The target is the cytochrome b561, DM13 and DOMON domain-containing protein At5g54830 from Arabidopsis thaliana.

Target sequence: SSLIGHESEFKMLQHQLRGVFTVVDDCSFRVSRFDMLSGSEVHWWGAMSSDFDNMTNDGFVISDQKLNQTFKNSSFIVRLLGNVTWDKLGVVSVWDLPTASDFGHVLLS

Starting antibody Fv, with heavy chain (HC) and light chain (LC) each numbered sequentially: VH: QVQLQQSGPRLVRPSQTLSLTCAISGDSVSSNSAAWSWIRQSPSRGLEWLGYTYYRSKWYNRYAVSVKSRITVNPDTSRNQFTLQLNSVTPEDTALYYCARGYRYWAFDYWGQGTLVTVSS VL: QSALTQPASVSGSPGQSITISCTGTSSDVGSYNYVSWYQQHPDKAPKVLLYYVSNQPSGVSSRFSGSKSGNTASLTISGLQAEDQADYHCSSYTSSQTLVFGGGTKLTVL

Predicted complex (target, then binder):
Amino acid sequence: SSLIGHESEFKMLQHQLRGVFTVVDDCSFRVSRFDMLSGSEVHWWGAMSSDFDNMTNDGFVISDQKLNQTFKNSSFIVRLLGNVTWDKLGVVSVWDLPTASDFGHVLLS
Amino acid sequence: QVQLQQSGPRLVRPSQTLSLTCAISGDSVSSNSAAWSWIRQSPSRGLEWLGYTYYRSKWYNRYAVSVKSRITVNPDTSRNQFTLQLNSVTPEDTALYYCARGYRYWAFDYWGQGTLVTVSS
Amino acid sequence: QSALTQPASVSGSPGQSITISCTGTSSDVGSYNYVSWYQQHPDKAPKVLLYYVSNQPSGVSSRFSGSKSGNTASLTISGLQAEDQADYHCSSYTSSQTLVFGGGTKLTVL
């Protein structure tokens, strides 16, 4: 994908979310210096745009890796689910399911 | 418009199970933007959140620590409702019980009418 | 004994502004913006006035406003009216992934 090497900082919206997002390859990204206060049921979330209705109604889980803890200055690789490709994503969000809440996101386009 | 209609017994004996039902109209218990809660109110403790259930590809639950060992909240998609079961009740469980819809940012925007449950012999 | 501390009662005259406080800890109000306020008239279910600290649902008067500083959230009612006489409750999300409520505040309009 032409997105490989893309790097940006998460837009912080809540839960003190911070970090750097880097596309590593066609099926994974890295987060670096990642901070987040725990939420209710938090997932790596994808959508075509950051519009609330789009994220809520048309968004989807992009990785099985769980975010059900507090993170401080953490770095790790996140692997995309097998049916997820970068061309289907305009936004990657840290998303809390029960509240339909965006903790923060990066824009890919 | 969303409406929540509660039903269930108003008197329960100590050590028995309190069971309440909340029927939903105007929304789905499996809505991808809502979580469905039970909340109770008593003069001594005020409002107390007990737990919720919600659906996002599968069913999830979370319960307040104070009741976690005794509580179950179950959805019923065929009847579009959800239930509270609270086991091994004591007189301390006497309260006005509400069901409520949790929406964006944990706003409880719709509430049932309330069911006063007395636990006594 | 509630997890969030509210004054037991407040009072004001018609036309005045009043503020109700809701004090928690760094594990709830201090860390999360999932703070809501509810109005409850006698024998009625609570009704949401504000969520996410300061957001107003459709149909709620702009006389109700909210703010947060440190571990304390505040509800302000401006232009007090007789029908504002009610109980007011705050709530917050917690780091234990639960929800807690304040003890409630009885507002009397004199």

All the structures here are computed, so every effect on binding is a prediction rather than a measurement.

## Round 1: HC position 56

We begin with HC Arg56Glu, which ranks just as poorly as the starting design. The mutation reverses a charge in CDR-H2, but neither antibody settles into a reliable position on the target, so we have no contacts to compare. The starting design remains our template, the best design so far, on which the next mutations are made.

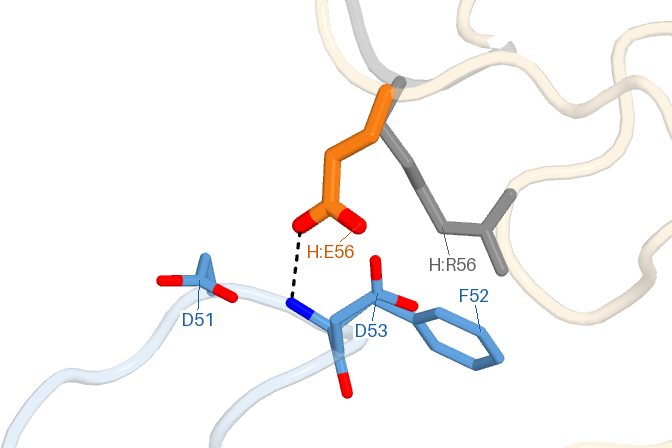
HC Arg56Glu near target Asp51, Phe52 and Asp53, with the old binder laid onto the new pose, the old side chain gray, the new one orange and target residues blue. Dashes in these pictures mark polar contacts in a single prediction; the text counts only contacts that most of the models share.

## Round 2: CDR-H1 and CDR-L3

Next come HC Ser37Asn, LC Ser95Asp and LC Gln97Ser, and the design again ranks equally poorly. These exchanges among polar side chains, one adding a negative charge to CDR-L3, still leave the binding mode uncertain. None is kept.

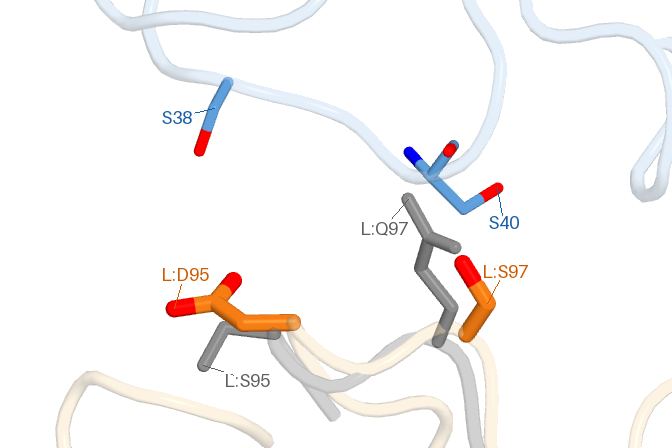
LC Gln97Ser and LC Ser95Asp with target Ser38 and Ser40, the old binder superimposed on the new pose.

## Round 3: HC positions 35 and 37

Now pair HC Ala35Val with HC Ser37Asn. Predicted affinity rises sharply, and we have an interface to look at.

In CDR-H1, HC Val35 rests against target Pro98, while HC Asn37 makes no lasting contact with the target. Valine offers more nonpolar surface than alanine, which plausibly suits the proline ring. Since HC Ser37Asn did not rescue the previous round, valine is the likelier cause, but it is never tested alone. Both mutations enter the template.

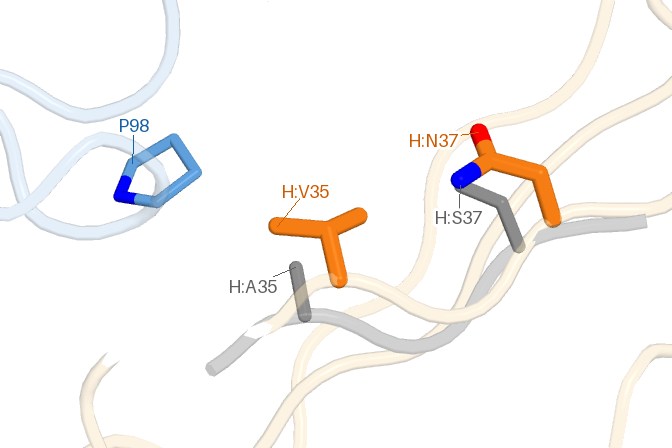
HC Ala35Val and HC Ser37Asn, shown with target Pro98.

## Round 4: Methionines in the light chain

With LC Ser31Met and LC Gln97Met, the ranking hardly moves. At LC position 31, methionine only grazes target Leu37, as serine does. LC Met97 still lies against target Ser40 but lacks the amide that hydrogen-bonds to target Ser38.

Elsewhere, HC Trp106 and LC Tyr32 gain packing, while hydrogen bonds to the target Ser40 backbone disappear, along with HC Arg56's packing against target Pro98. Gains and losses may cancel, and the template stays.

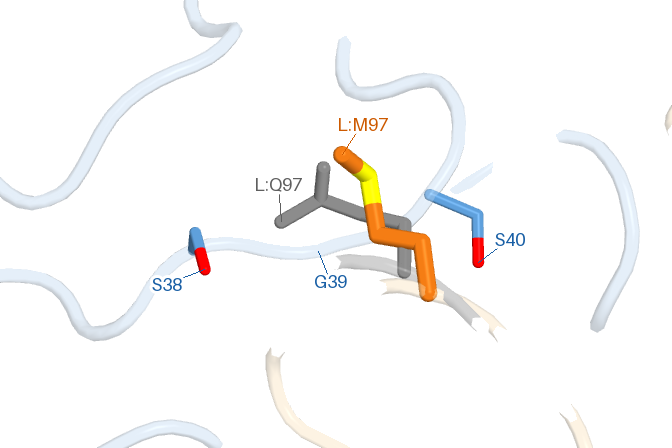
LC Gln97Met beside target Ser38, Gly39 and Ser40.

## Round 5: CDR-H1, CDR-H2 and CDR-L3

The combination of HC Asn32His, HC Arg56Trp, LC Tyr93Thr and LC Gln97Asn is predicted to be strongly deleterious.

Look at what these residues do in the template. HC Asn32 hydrogen-bonds to target Asn57. HC Arg56 lies along target Leu97 and Pro98 and bonds to their backbone. LC Tyr93 bonds to target Ser40, and LC Gln97 to target Ser38. After the mutations, the antibody can no longer be placed reliably. Disrupting this polar network is a reasonable explanation, though we cannot single out a culprit. We discard the set.

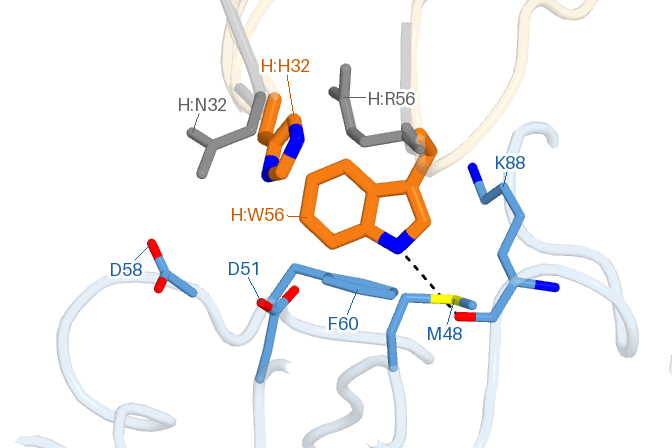
HC Arg56Trp and HC Asn32His with target Met48, Asp51, Asp58, Phe60 and Lys88, the old binder overlaid on the new pose.

## Round 6: Loops and framework

Here we make HC Ser31Arg, HC Arg62Asp, HC Tyr103Thr and LC Ser31Asn. This design ranks far better and becomes the template.

The direct contacts explain little. None of the new HC residues touches the target consistently, and framework position 62 actually gives up a hydrogen bond to the target Ser40 backbone. LC Asn31 merely brushes target Gln16 as well as Leu37.

The gains appear at unchanged residues: HC Arg104 now packs against target Thr99, HC Trp106 against target Ser40, and LC Tyr32 against target Leu37, although HC Arg56 loses its packing with target Pro98. Perhaps the mutations help the loops seat themselves, but the credit belongs to the group.

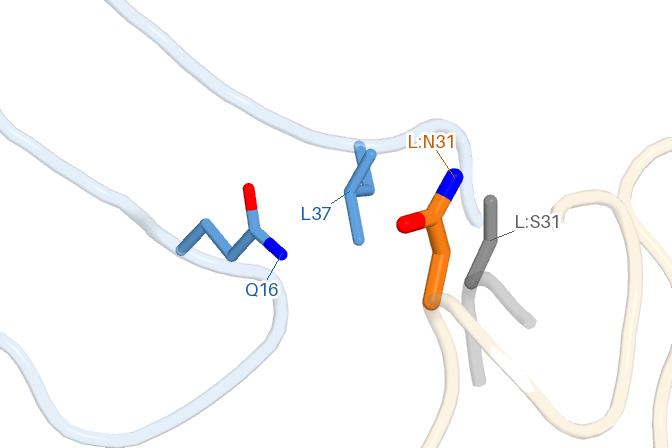
LC Ser31Asn with target Gln16 and Leu37.

## Round 7: Serines in the light chain

LC Asn31Ser, a reversion, together with LC Gln97Ser is predicted to be neutral. LC Ser31 sits against target Leu37, which asparagine only skims. LC Gln97 has no persistent contact in this template, whereas serine bonds to the target Gly39 backbone and touches target Ser40. The LC Ser95 backbone also bonds to target Ser38. These extra contacts bring no clear advantage, so we keep the template.

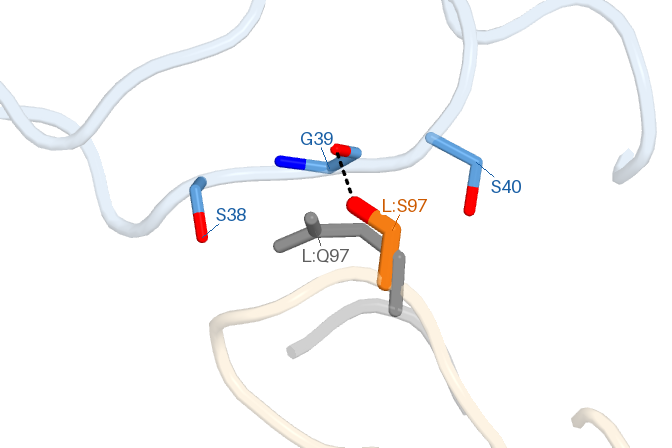
LC Gln97Ser next to target Ser38, Gly39 and Ser40.

## Round 8: CDR-H3 and CDR-L3

Try HC Tyr105His with LC Gln97Asn, and predicted affinity stays about level. Neither ring at HC position 105 engages the target steadily. LC Asn97, shorter than glutamine, picks up packing and a hydrogen bond at target Ser40. HC Tyr52 also bonds to that serine, but LC Tyr93 stops doing so. This looks like an exchange of partners with little net effect, and neither mutation is retained.

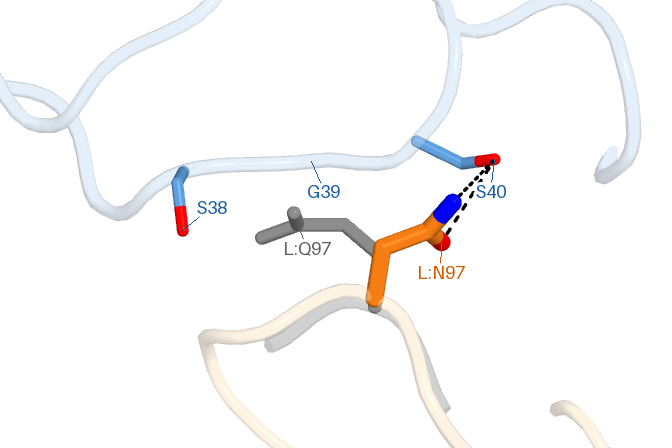
LC Gln97Asn alongside target Ser38, Gly39 and Ser40.

## Round 9: HC position 35 revisited

HC Val35Ile, HC Tyr105His and LC Gln97Ser together rank about the same as the template. Isoleucine meets target Pro98 as valine does, suggesting that either branched side chain serves here. HC His105 has no stable partner, and LC Ser97 again finds the target Gly39 backbone. The template is unchanged.

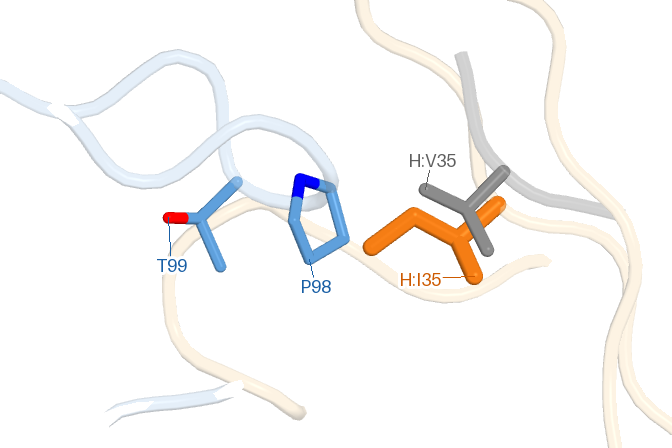
HC Val35Ile with target Pro98 and Thr99.

## Round 10: A histidine and two serines

Combining HC Tyr105His, LC Asn31Ser and LC Gln97Ser makes no appreciable difference to predicted affinity. HC position 105 remains unengaged, LC position 31 keeps a glancing touch on target Leu37, and LC Ser97 adds its bond to target Gly39. HC Arg104 trades packing at target Thr99 for a backbone hydrogen bond, and LC Tyr32 loses its packing with target Leu37. The interface seems simply to reshuffle, and we carry nothing forward.

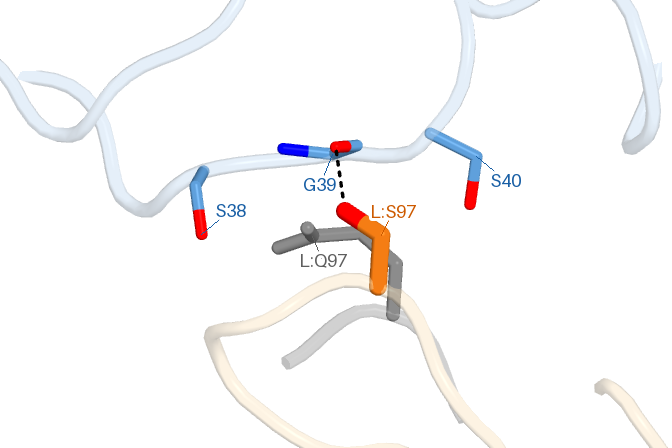
LC Gln97Ser and target residues Ser38, Gly39 and Ser40.

## Round 11: A histidine and one serine

With only HC Tyr105His and LC Gln97Ser, the prediction is again neutral. LC Ser97 gains contacts with target Gly39 and Ser40, the histidine gains none, and LC Tyr32 again slips off target Leu37. This design differs from the previous one only at LC position 31, so serine and asparagine appear interchangeable there. We stay with the template.

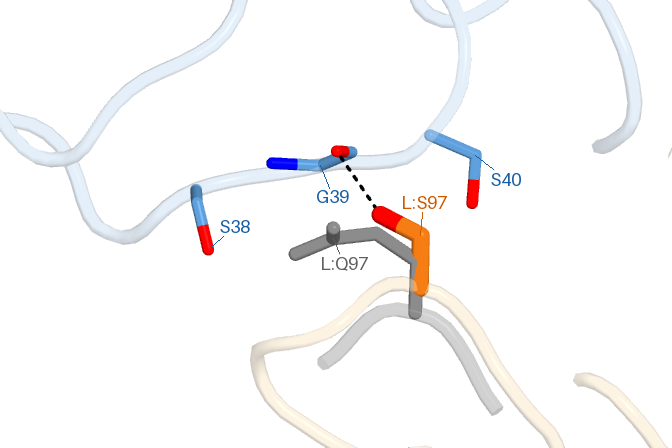
LC Gln97Ser by the target stretch Ser38, Gly39 and Ser40.

## Round 12: Across the heavy-chain loops

Now take HC Ser33Thr, HC Ser57Asn and HC Tyr105His. Predicted affinity rises, and all three join the template.

HC Ser33 has no regular target partner, but threonine leans against target Phe52, and its added methyl group could suit that aromatic ring. HC positions 57 and 105 lack steady contacts before and after, while HC Arg104 gains a hydrogen bond to the target Thr99 backbone. The histidine has so far appeared only in neutral combinations, which makes threonine an attractive explanation, but we cannot separate it from its companions.

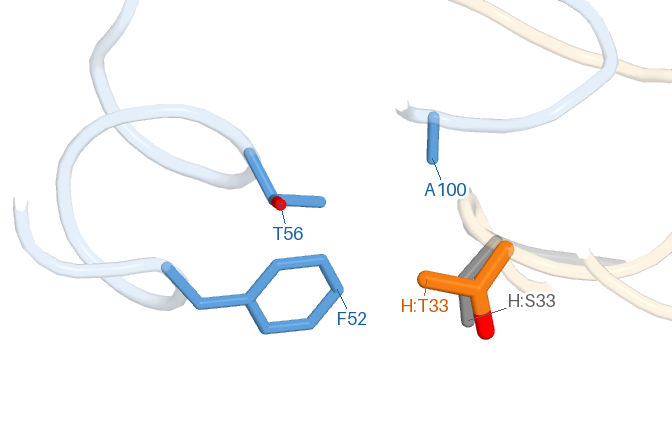
HC Ser33Thr with target Phe52, Thr56 and Ala100.

## Round 13: LC position 93

LC Tyr93Asn, on its own, ranks worse. The tyrosine covers target Gly39 and hydrogen-bonds to target Ser40, whereas asparagine scarcely reaches that serine. The effect extends to the other chain: HC Arg104 loses its bonds to the target Thr99 and Ala100 backbone, and HC Trp106 loses its packing with target Ser40. New LC contacts with target Leu37 and Ser38 evidently do not compensate. Polarity alone seems insufficient without the ring's bulk and reach, so tyrosine stays.

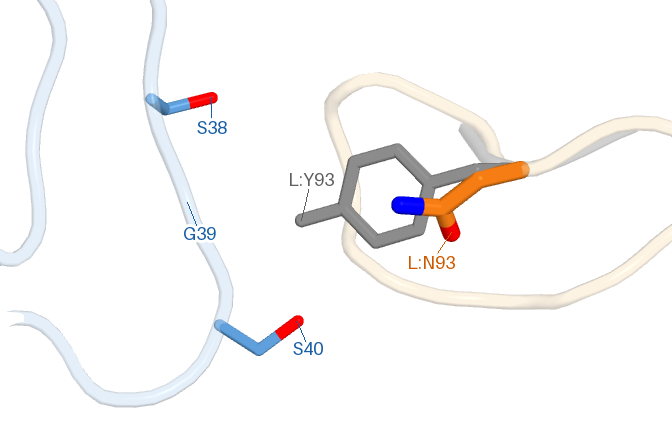
LC Tyr93Asn near target Ser38, Gly39 and Ser40.

## Round 14: HC position 104

With HC Arg104Tyr, predicted affinity falls steeply. This CDR-H3 arginine lies against target Phe52 and Thr99 and hydrogen-bonds to the backbone of target Thr99 and Ala100. With tyrosine, no dependable binding mode remains. A rigid ring probably cannot reproduce arginine's flexible reach and hydrogen-bond donors. The template keeps arginine.

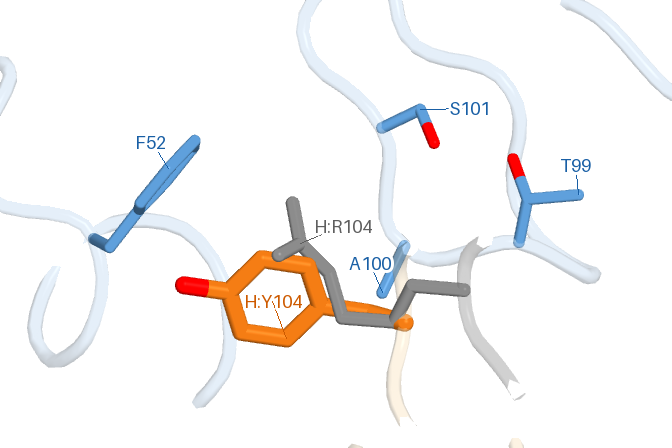
HC Arg104Tyr with target Phe52, Thr99, Ala100 and Ser101.

## What the predictions favor

The best design overall comes from round 12. It ranks far better than the start and has a confidently modeled interface. It carries HC Ser31Arg, Ser33Thr, Ala35Val, Ser37Asn, Ser57Asn, Arg62Asp, Tyr103Thr and Tyr105His, plus LC Ser31Asn.

Final sequence: VH: QVQLQQSGPRLVRPSQTLSLTCAISGDSVSRNTAVWNWIRQSPSRGLEWLGYTYYRNKWYNDYAVSVKSRITVNPDTSRNQFTLQLNSVTPEDTALYYCARGTRHWAFDYWGQGTLVTVSS VL: QSALTQPASVSGSPGQSITISCTGTSSDVGNYNYVSWYQQHPDKAPKVLLYYVSNQPSGVSSRFSGSKSGNTASLTISGLQAEDQADYHCSSYTSSQTLVFGGGTKLTVL

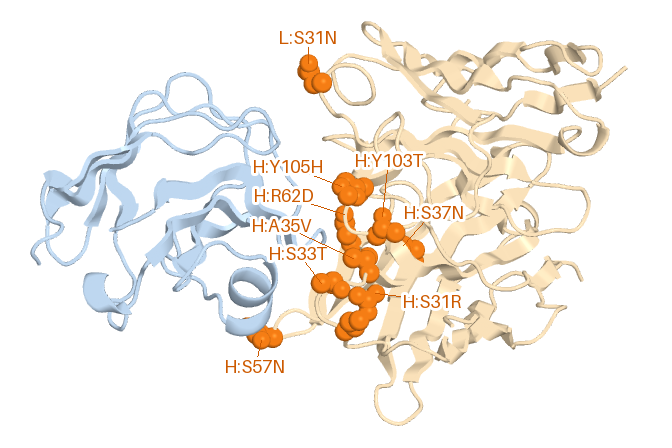
The whole final complex, with the target pale blue, the binder pale orange and side chains that differ from the start as orange spheres.

So what does this target want? Around target Leu97 and Pro98, the predictions favor nonpolar and aromatic cover: valine or isoleucine at HC position 35, with HC Tyr54, Tyr60 and Trp106. They also favor long hydrogen-bond donors, HC Arg56 and especially HC Arg104, reaching the target backbone from Leu97 to Ala100. Nearby, HC Thr33 meets target Phe52, and HC Asn32 bonds to target Asn57.

On the light chain, the favored residues are tyrosines that both pack and hydrogen-bond: LC Tyr93 at target Gly39 and Ser40, LC Tyr32 at target His15, Leu37 and Ser38, and LC Tyr34 at target Gln14 and His15. Of these, only LC Tyr93 is tested by mutation.

Expect little from the substitutions tried at LC positions 31 and 97, even when they add contacts. The predictions argue against shrinking LC Tyr93, putting tyrosine in place of HC Arg104, or replacing several hydrogen-bonding interface residues at once.